The target was a Holliday junction resolvase from a viral metagenome.

Target sequence: MTTNKEVFIGIDNGVTGSIGIITPEQILYIPTPTITVQDYTKRKKTINRINFNITKFILARACDRKTMVLLERPMINPDRFNQSIIAARAYEATLIIVEELGISHDWIDSRKWQKLFFPEEIIGTGTKMLKLYSNSVGKRLFPDVDIGNLDDYDGLLIAEYCRRLYG

Starting minibinder sequence: DDDDDDDDDDEDERRAVRYQVRQFLSLVFQFKRYVKDPKAIVELIEHVKPSAERMLARSSPSSKRLVRRFLKTLDKFLEKYEKLARAQ

Folding the sequences together gives this model.
């Protein structure tokens, strides 16, 4: 508790990620806005990318307040090359938006925020158990938040970690 | 999975279009809960519309109907919230 921030934003990285925003008045939790475009790798396929205009519009509403953003760092695994590139591309696009808006920010590893909310023995286990605990903790902490099409609370839990650290 | 088979591509496109429409609607509804200012809701929808229009232009004939219906839904929301914004 060191900075008197008032708006706390957590970003679960990726084109399947999420953005949690906690203000003194209310909470916003959305899927990260994306856009479907043609793949630029010579294949006639589409890919999803971060939607710059919508993401910028959403984050810009916090610019004139004391705001902190935590961006979850992508997992880079050489054995999963395509997934790692997609995650890194999404991270860079999101970071550029936050930097363009001039919002205070930092990165965070998934283990760091998970240690605050999850039992130690669950951290590092598979995706299924992490989603179970994300939903259990998220429903307890944010019972009035409708998560819509999202299947976990990760972006919102990162925002809550941000609030506890910078609030 | 993205295959090069034309039949599989059409089914994959329809699923992707439906998913994207659901994500845009979820975004609008979540934003409404957070932001109660009708003017801000109008602004969000005006940012969503160009993405939906691009999706319409790229969509195959079989997918265009869904995207047109989505655009009509956005226009109804605009009409509602523009009216509310003027009443403030």
């Amino acid at each position: 508790m060191t900075t008197n921030k008032e708006v706390f934003i957590g970003i679960d990285n990726g084109v399947t990620g999420s953005i949690g925003i906690i203000t003194p008045e209310q909470i916003l939790y959305i899927p990260t806005p994306t856009i479907t475009v043609q793949d630029y790798t010579k294949r006639k396929k589409t890919i999803n990318r971060i939607n710059f205009n919508i993401t910028k519009f959403i984050l810009a509403r916090a610019c004139d307040r004391k705001t902190m953003v935590l961006l979850e760092r992508p997992m880079i695994n050489p054995d999963r090359f395509n997934q790692s590139i997609i995650a890194a591309r999404a991270y860079e696009a999101t970071l550029i938006i936050v930097e363009e808006l001039g919002i205070s920010h930092d990165w965070i590893d998934s283990r760091k925020w998970q240690k605050l909310f999850f039992p130690e023995e669950i951290i590092g286990t598979g995706t299924k158990m992490l989603k179970l605990y994300s939903n259990s903790v998220g429903k307890r902490l944010f019972p009035d938040v409708d998560i819509g099409n999202l299947d976990d609370y990760d972006g919102l839990l990162i925002a809550e970690y941000c609030r506890r650290l910078y609030g | 999975d993205d295959d090069d088979d034309d039949d599989d591509d059409d089914e994959d496109e329809r699923r992707a279009v439906r998913y994207q429409v659901r994500q845009f609607l979820s975004l609008v509804f979540q934003f409404k809960r957070y932001v109660k200012d009708p003017k801000a809701i109008v602004e969000l929808i005006e940012h969503v519309k160009p993405s939906a229009e691009r999706m319409l232009a790229r969509s195959s004939p079989s997918s265009k109907r869904l995207v047109r219906r989505f655009l009509k839904t956005l226009d109804k929301f605009l009409e509602k919230y523009e009216k509310l914004a003027r009443a403030q």

All structures were computed models, and the binding outcomes drawn from them were predictions, not measurements.

For the variant with R22P, V48A and R54F, binding was expected to be far weaker than that of the starting design, which remained the template. In helix 2, A48 and F54 gained packing against target I54 and V37, respectively. In helix 1, P22 lost the backbone hydrogen bond to target N149. Proline may have distorted that helix, although its effect was not isolated.

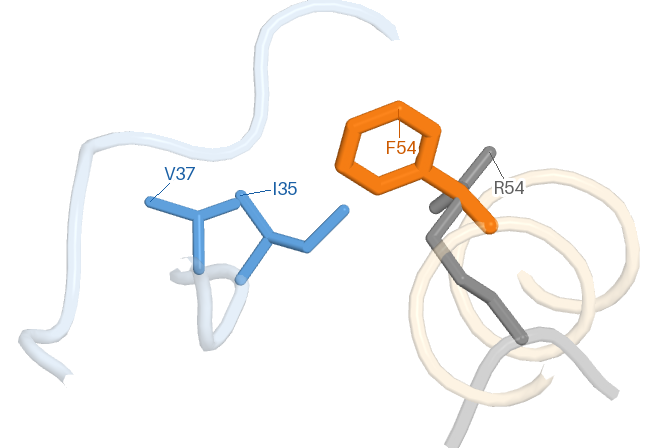
R54F is shown with the old side chain in gray, the new one in orange and target I35 and V37 in blue. Throughout, dashed lines are the polar contacts of just the one model drawn; a bond that most other predictions lack is treated as absent in the text.

The predicted change in binding for Q30H with H47W was a large decrease. In the template, Q30 in helix 1 hydrogen-bonded to the backbone of target Y29 and D146, while H47 in helix 2 lay against target N53 and F57. The variant could not be placed reliably, leaving the cause unresolved.

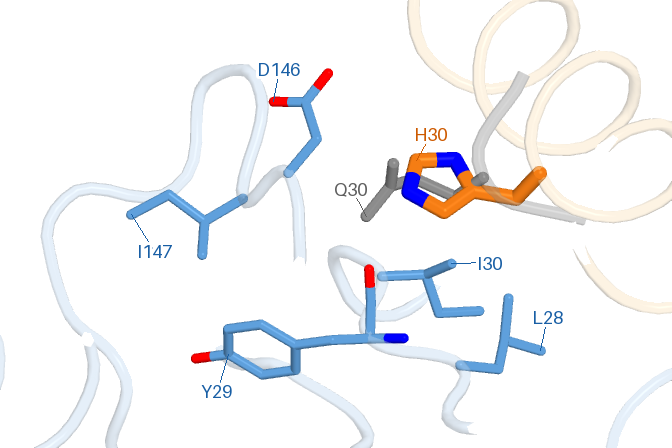
Q30H is shown with target L28, Y29, I30, D146 and I147.

Where R33L, V35I and K36L were made, around the end of helix 1, predicted affinity fell sharply. L33 gave up arginine's packing and salt bridge with target D146, and neighboring binder Y34 lost its packing against target I27 and L28. None of the new hydrophobic side chains found a substantial contact in return.

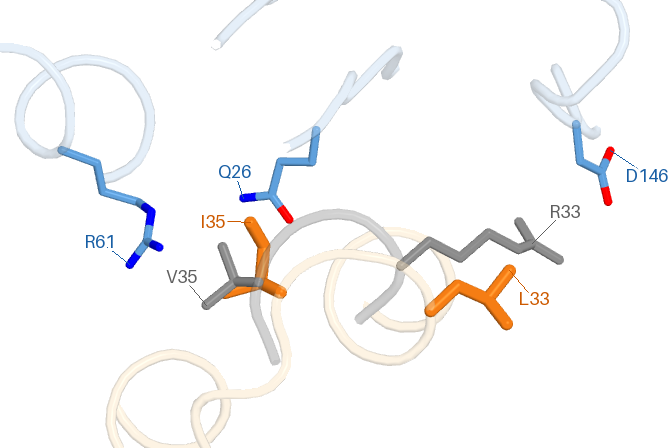
V35I and R33L are shown with target Q26, R61 and D146.

D4Y, D9T and E43V were predicted to leave the binder holding the target less tightly. The first two swaps removed acidic side chains that grazed target K45, while position 43 in helix 2 stayed against target F57. Reduced charge attraction was a possible cause, but the contacts gave no clear explanation.

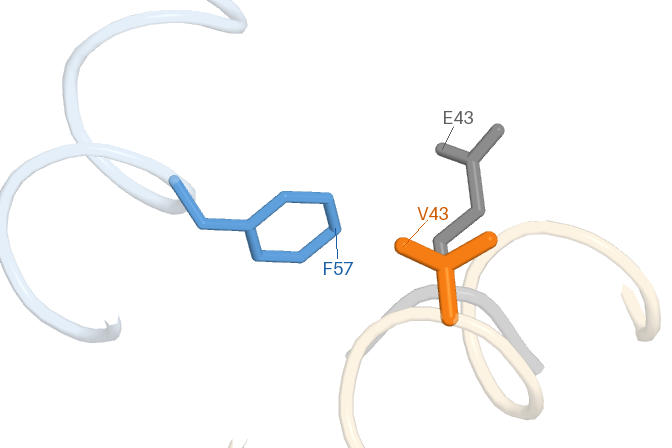
E43V is shown beside target F57.

Modeled engagement of the target by the variant with E43I and R54L waned greatly. I43 still met target F57, and L54, like the arginine before it, only brushed target I35. The losses lay elsewhere, including the packing of binder Y34 with target I27 and of binder H47 with target N53, which suggested an indirect effect.

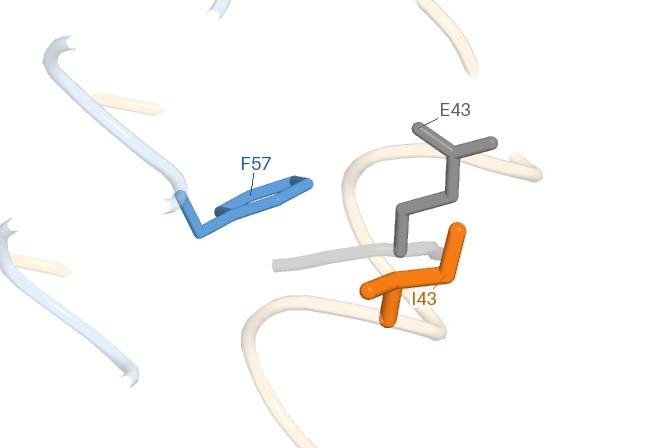
E43I is shown beside target F57.

For the variant with Q30D, Y34F and V35T, expected binding was on par with the template's, and the swaps were not kept. D30 still lay against target I30 but lacked glutamine's hydrogen bonds, and binder R33 lost its salt bridge. F34 retained tyrosine's contacts with target T23, Q26, I27 and L28 and added target I21. Either the lost polar contacts mattered little or the added packing offset them.

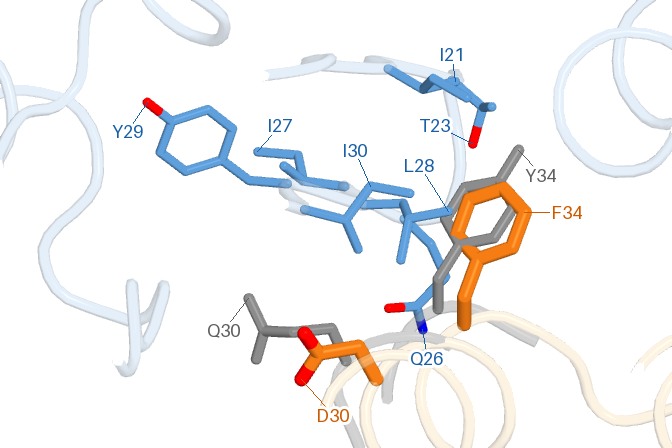
Y34F and Q30D are shown with target I21, T23 and Q26 through I30.

The computed effect of D4P with L27R was a large decrease in binding. D4 had been peripheral, whereas L27 in helix 1 had rested against target I30. No dependable complex emerged, but a charged arginine would plausibly be costly to bury against this hydrophobic surface.

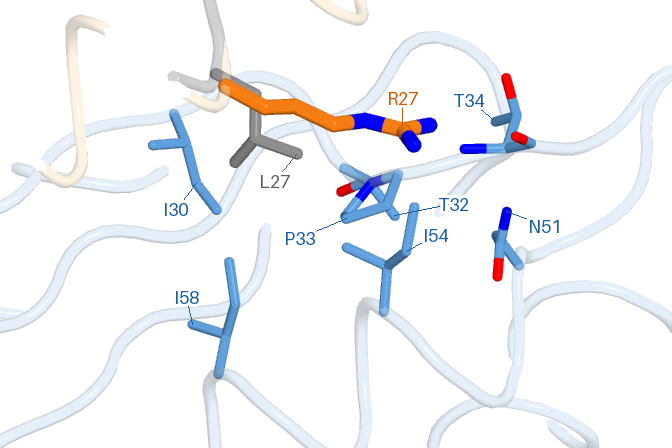
L27R is shown with the variant laid onto the template's pose, near target I30, P33, I54 and I58.

Where S26G, L27M and A40S were introduced, predicted affinity slipped. M27 reached beyond target I30 to P33, I54 and I58, and S40 in helix 2 replaced alanine's packing against target R61 with a hydrogen bond. These gains did not explain the decline. Glycine at position 26, where serine had skimmed target P31, G148 and N149, may have destabilized helix 1.

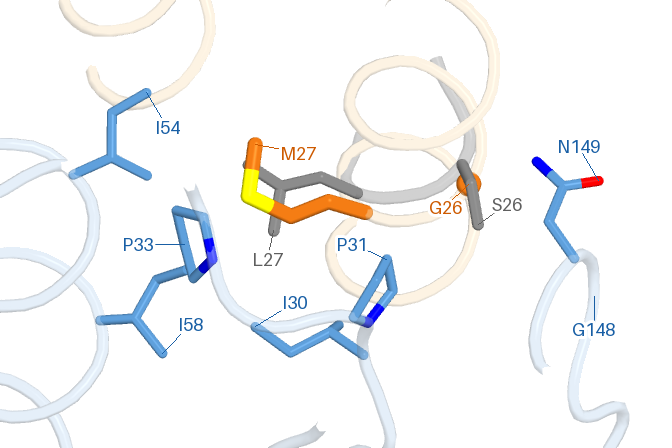
L27M and S26G are shown with target I30, P31, P33, I54, I58, G148 and N149.

By prediction, D4E, Q23M and H47W left the binder holding the target about as tightly, so the template stood. M23 in helix 1 traded a hydrogen bond to target N149 for packing against target P33 and T34, while W47 added target I54 to histidine's contacts. Tryptophan was thus tolerated here, pointing to Q30H, or its pairing with H47W, as the earlier liability.

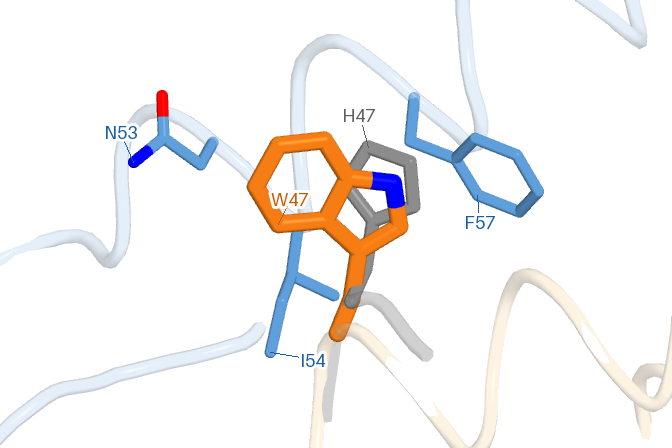
H47W is shown with target N53, I54 and F57.

Predicted engagement by the variant with D9E, F31Y and L44Y weakened markedly. In the template, F31 in helix 1 and L44 in helix 2 converged on target F57, with F31 also meeting target R61. The variant had no reliable binding pose. The added bulk and hydroxyl groups may have fitted this nonpolar cluster poorly.

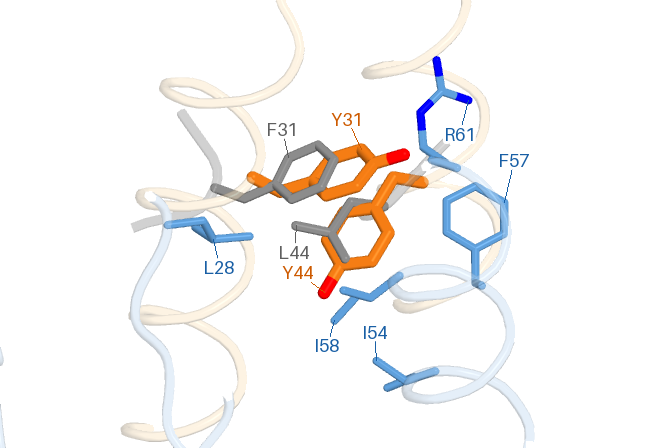
F31Y and L44Y are shown with target L28, I54, F57, I58 and R61.

For the variant with L27G and E43M, binding was expected to be much weaker than the template's. The binder adopted a different pose, in which G27 had left target I30 and only grazed target N51 and I54, while position 43 had moved from target F57 to R61. This was consistent with a hydrophobic side chain at position 27 helping to seat helix 1.

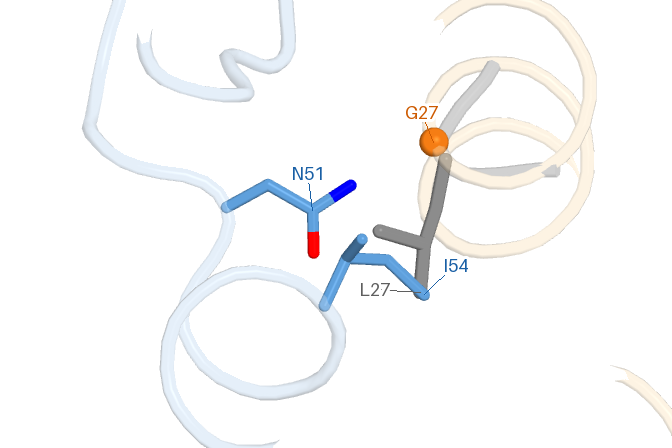
L27G is shown with the template laid onto the variant's pose, near target N51 and I54.

The predicted change in binding for D3A with D9V was negligible, and neither swap was retained. Position 3, in the N-terminal loop, made no lasting contact before or after. V9 packed against target K44, whereas aspartate had brushed target K45, an exchange that apparently counted for little.

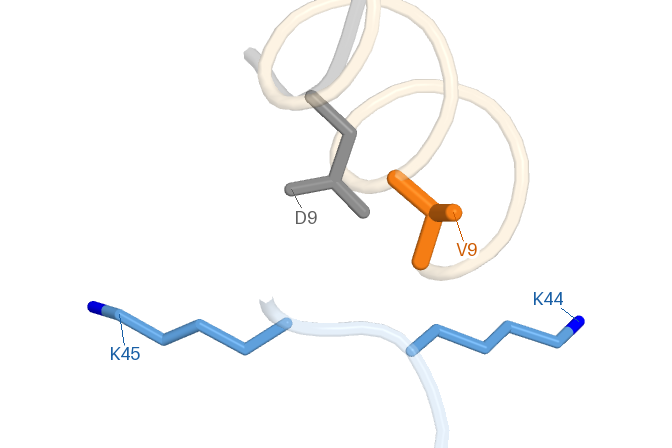
D9V is shown with target K44 and K45.

Where F24M and H47L were made, predicted affinity climbed, and this variant became the template. L47 kept histidine's contacts with target N53 and F57 and added I54. In helix 1, M24 lost phenylalanine's faint contacts with target T34 and I54. Binder Q20 gained a hydrogen bond to target T34 and binder F31 reached target I58, while the bond from binder Q30 to target Y29 proved dispensable. Because W47 had also reached I54 without a net gain, leucine's smaller shape may have mattered, but a contribution from F24M could not be excluded.

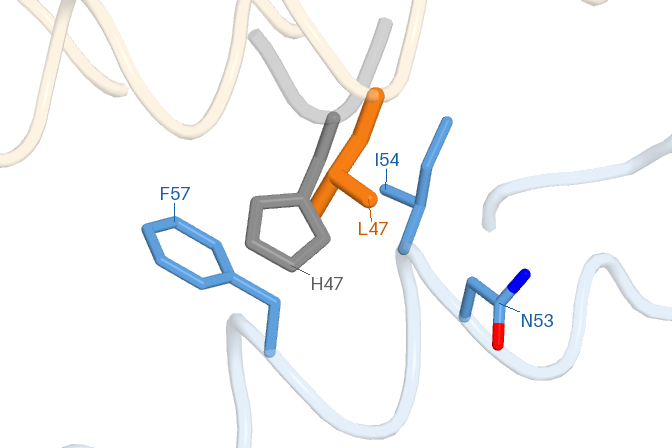
H47L is shown with target N53, I54 and F57.

D9E, E43L and L44R were predicted to leave the binder attached far less tightly than the new template. There, D9 formed a salt bridge with target K45, and both E43 and L44 lay against target F57. The variant could not be positioned with confidence. Arginine, like tyrosine earlier, may have been too large and polar for position 44, although every variant altering E43 had also lost predicted affinity.

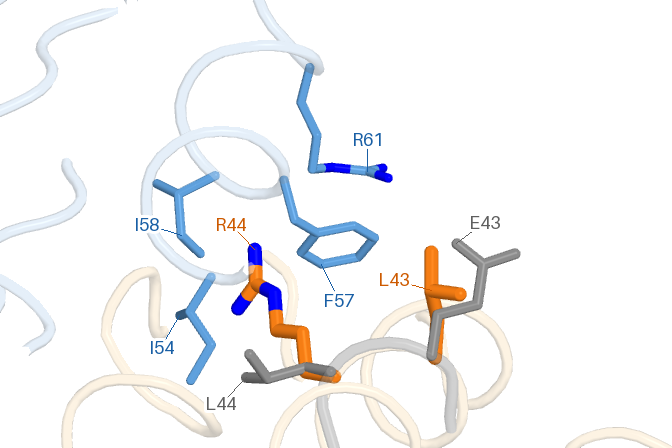
L44R and E43L are shown with the variant laid onto the template's pose, near target I54, F57, I58 and R61.

Modeled engagement by the variant with A16Q, S26Q and L27I intensified, and these helix 1 swaps were carried forward. Q16 hydrogen-bonded to target T46, where alanine had made no stable contact. Binder Q26 kept serine's packing against target P31, added target G148 and hydrogen-bonded to the backbone of target I147 and N149, although binder R22 lost its own bond to N149. Binder I27 added target P31 to leucine's contacts with target I30 and P33. The longer glutamines probably bridged gaps that the short side chains could not, but no swap was tested alone.

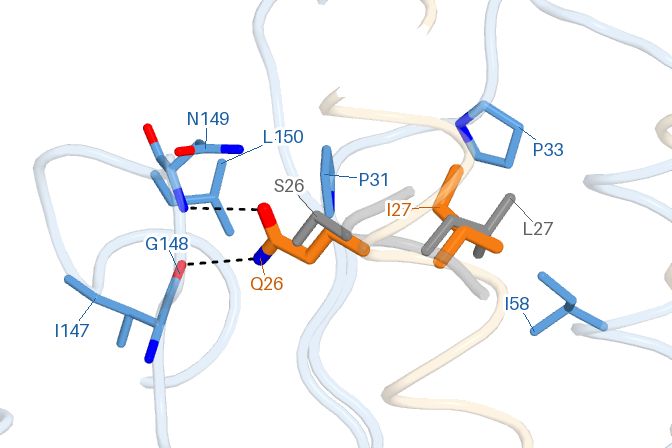
S26Q and L27I are shown with target P31, P33, I58 and I147 through L150.

The best design overall combined A16Q, F24M, S26Q, L27I and H47L, and its interface was predicted with confidence.

Final sequence: DDDDDDDDDDEDERRQVRYQVRQMLQIVFQFKRYVKDPKAIVELIELVKPSAERMLARSSPSSKRLVRRFLKTLDKFLEKYEKLARAQ

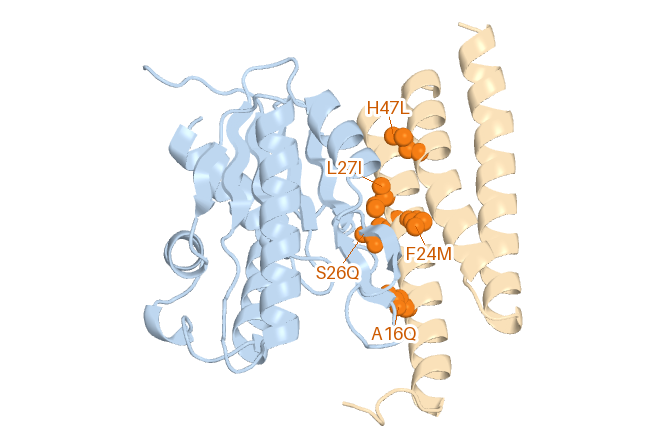
The final complex is shown with the target in pale blue, the binder in pale orange and the side chains that differ from the start as orange spheres.

Overall, the predictions favored a hydrophobic center spanning two binder helices. It comprised a branched aliphatic residue at position 27 against target I30, P31 and P33, phenylalanine at 31 and leucine at 44 against target F57, and leucine at 47 against target N53, I54 and F57. An aromatic ring at binder position 34, either tyrosine or phenylalanine, covered the target strands around T23 and L28.

Around this center, the models favored polar side chains able to reach their partners: glutamines at binder positions 16 and 20 for target T46 and T34, and at 26 and 30 for the backbone of the target's D146–N149 loop. Binder D37 paired with target R61, and binder S51 with target N51.

The predictions disfavored variants with proline or glycine within helix 1, arginine at 27 or 44, tyrosines at 31 and 44, or hydrophobic replacements for E43 or for R33 and K36. Since swaps were always made in groups, these cautions applied most firmly to the combinations tried. Extra packing alone did not reliably raise predicted affinity.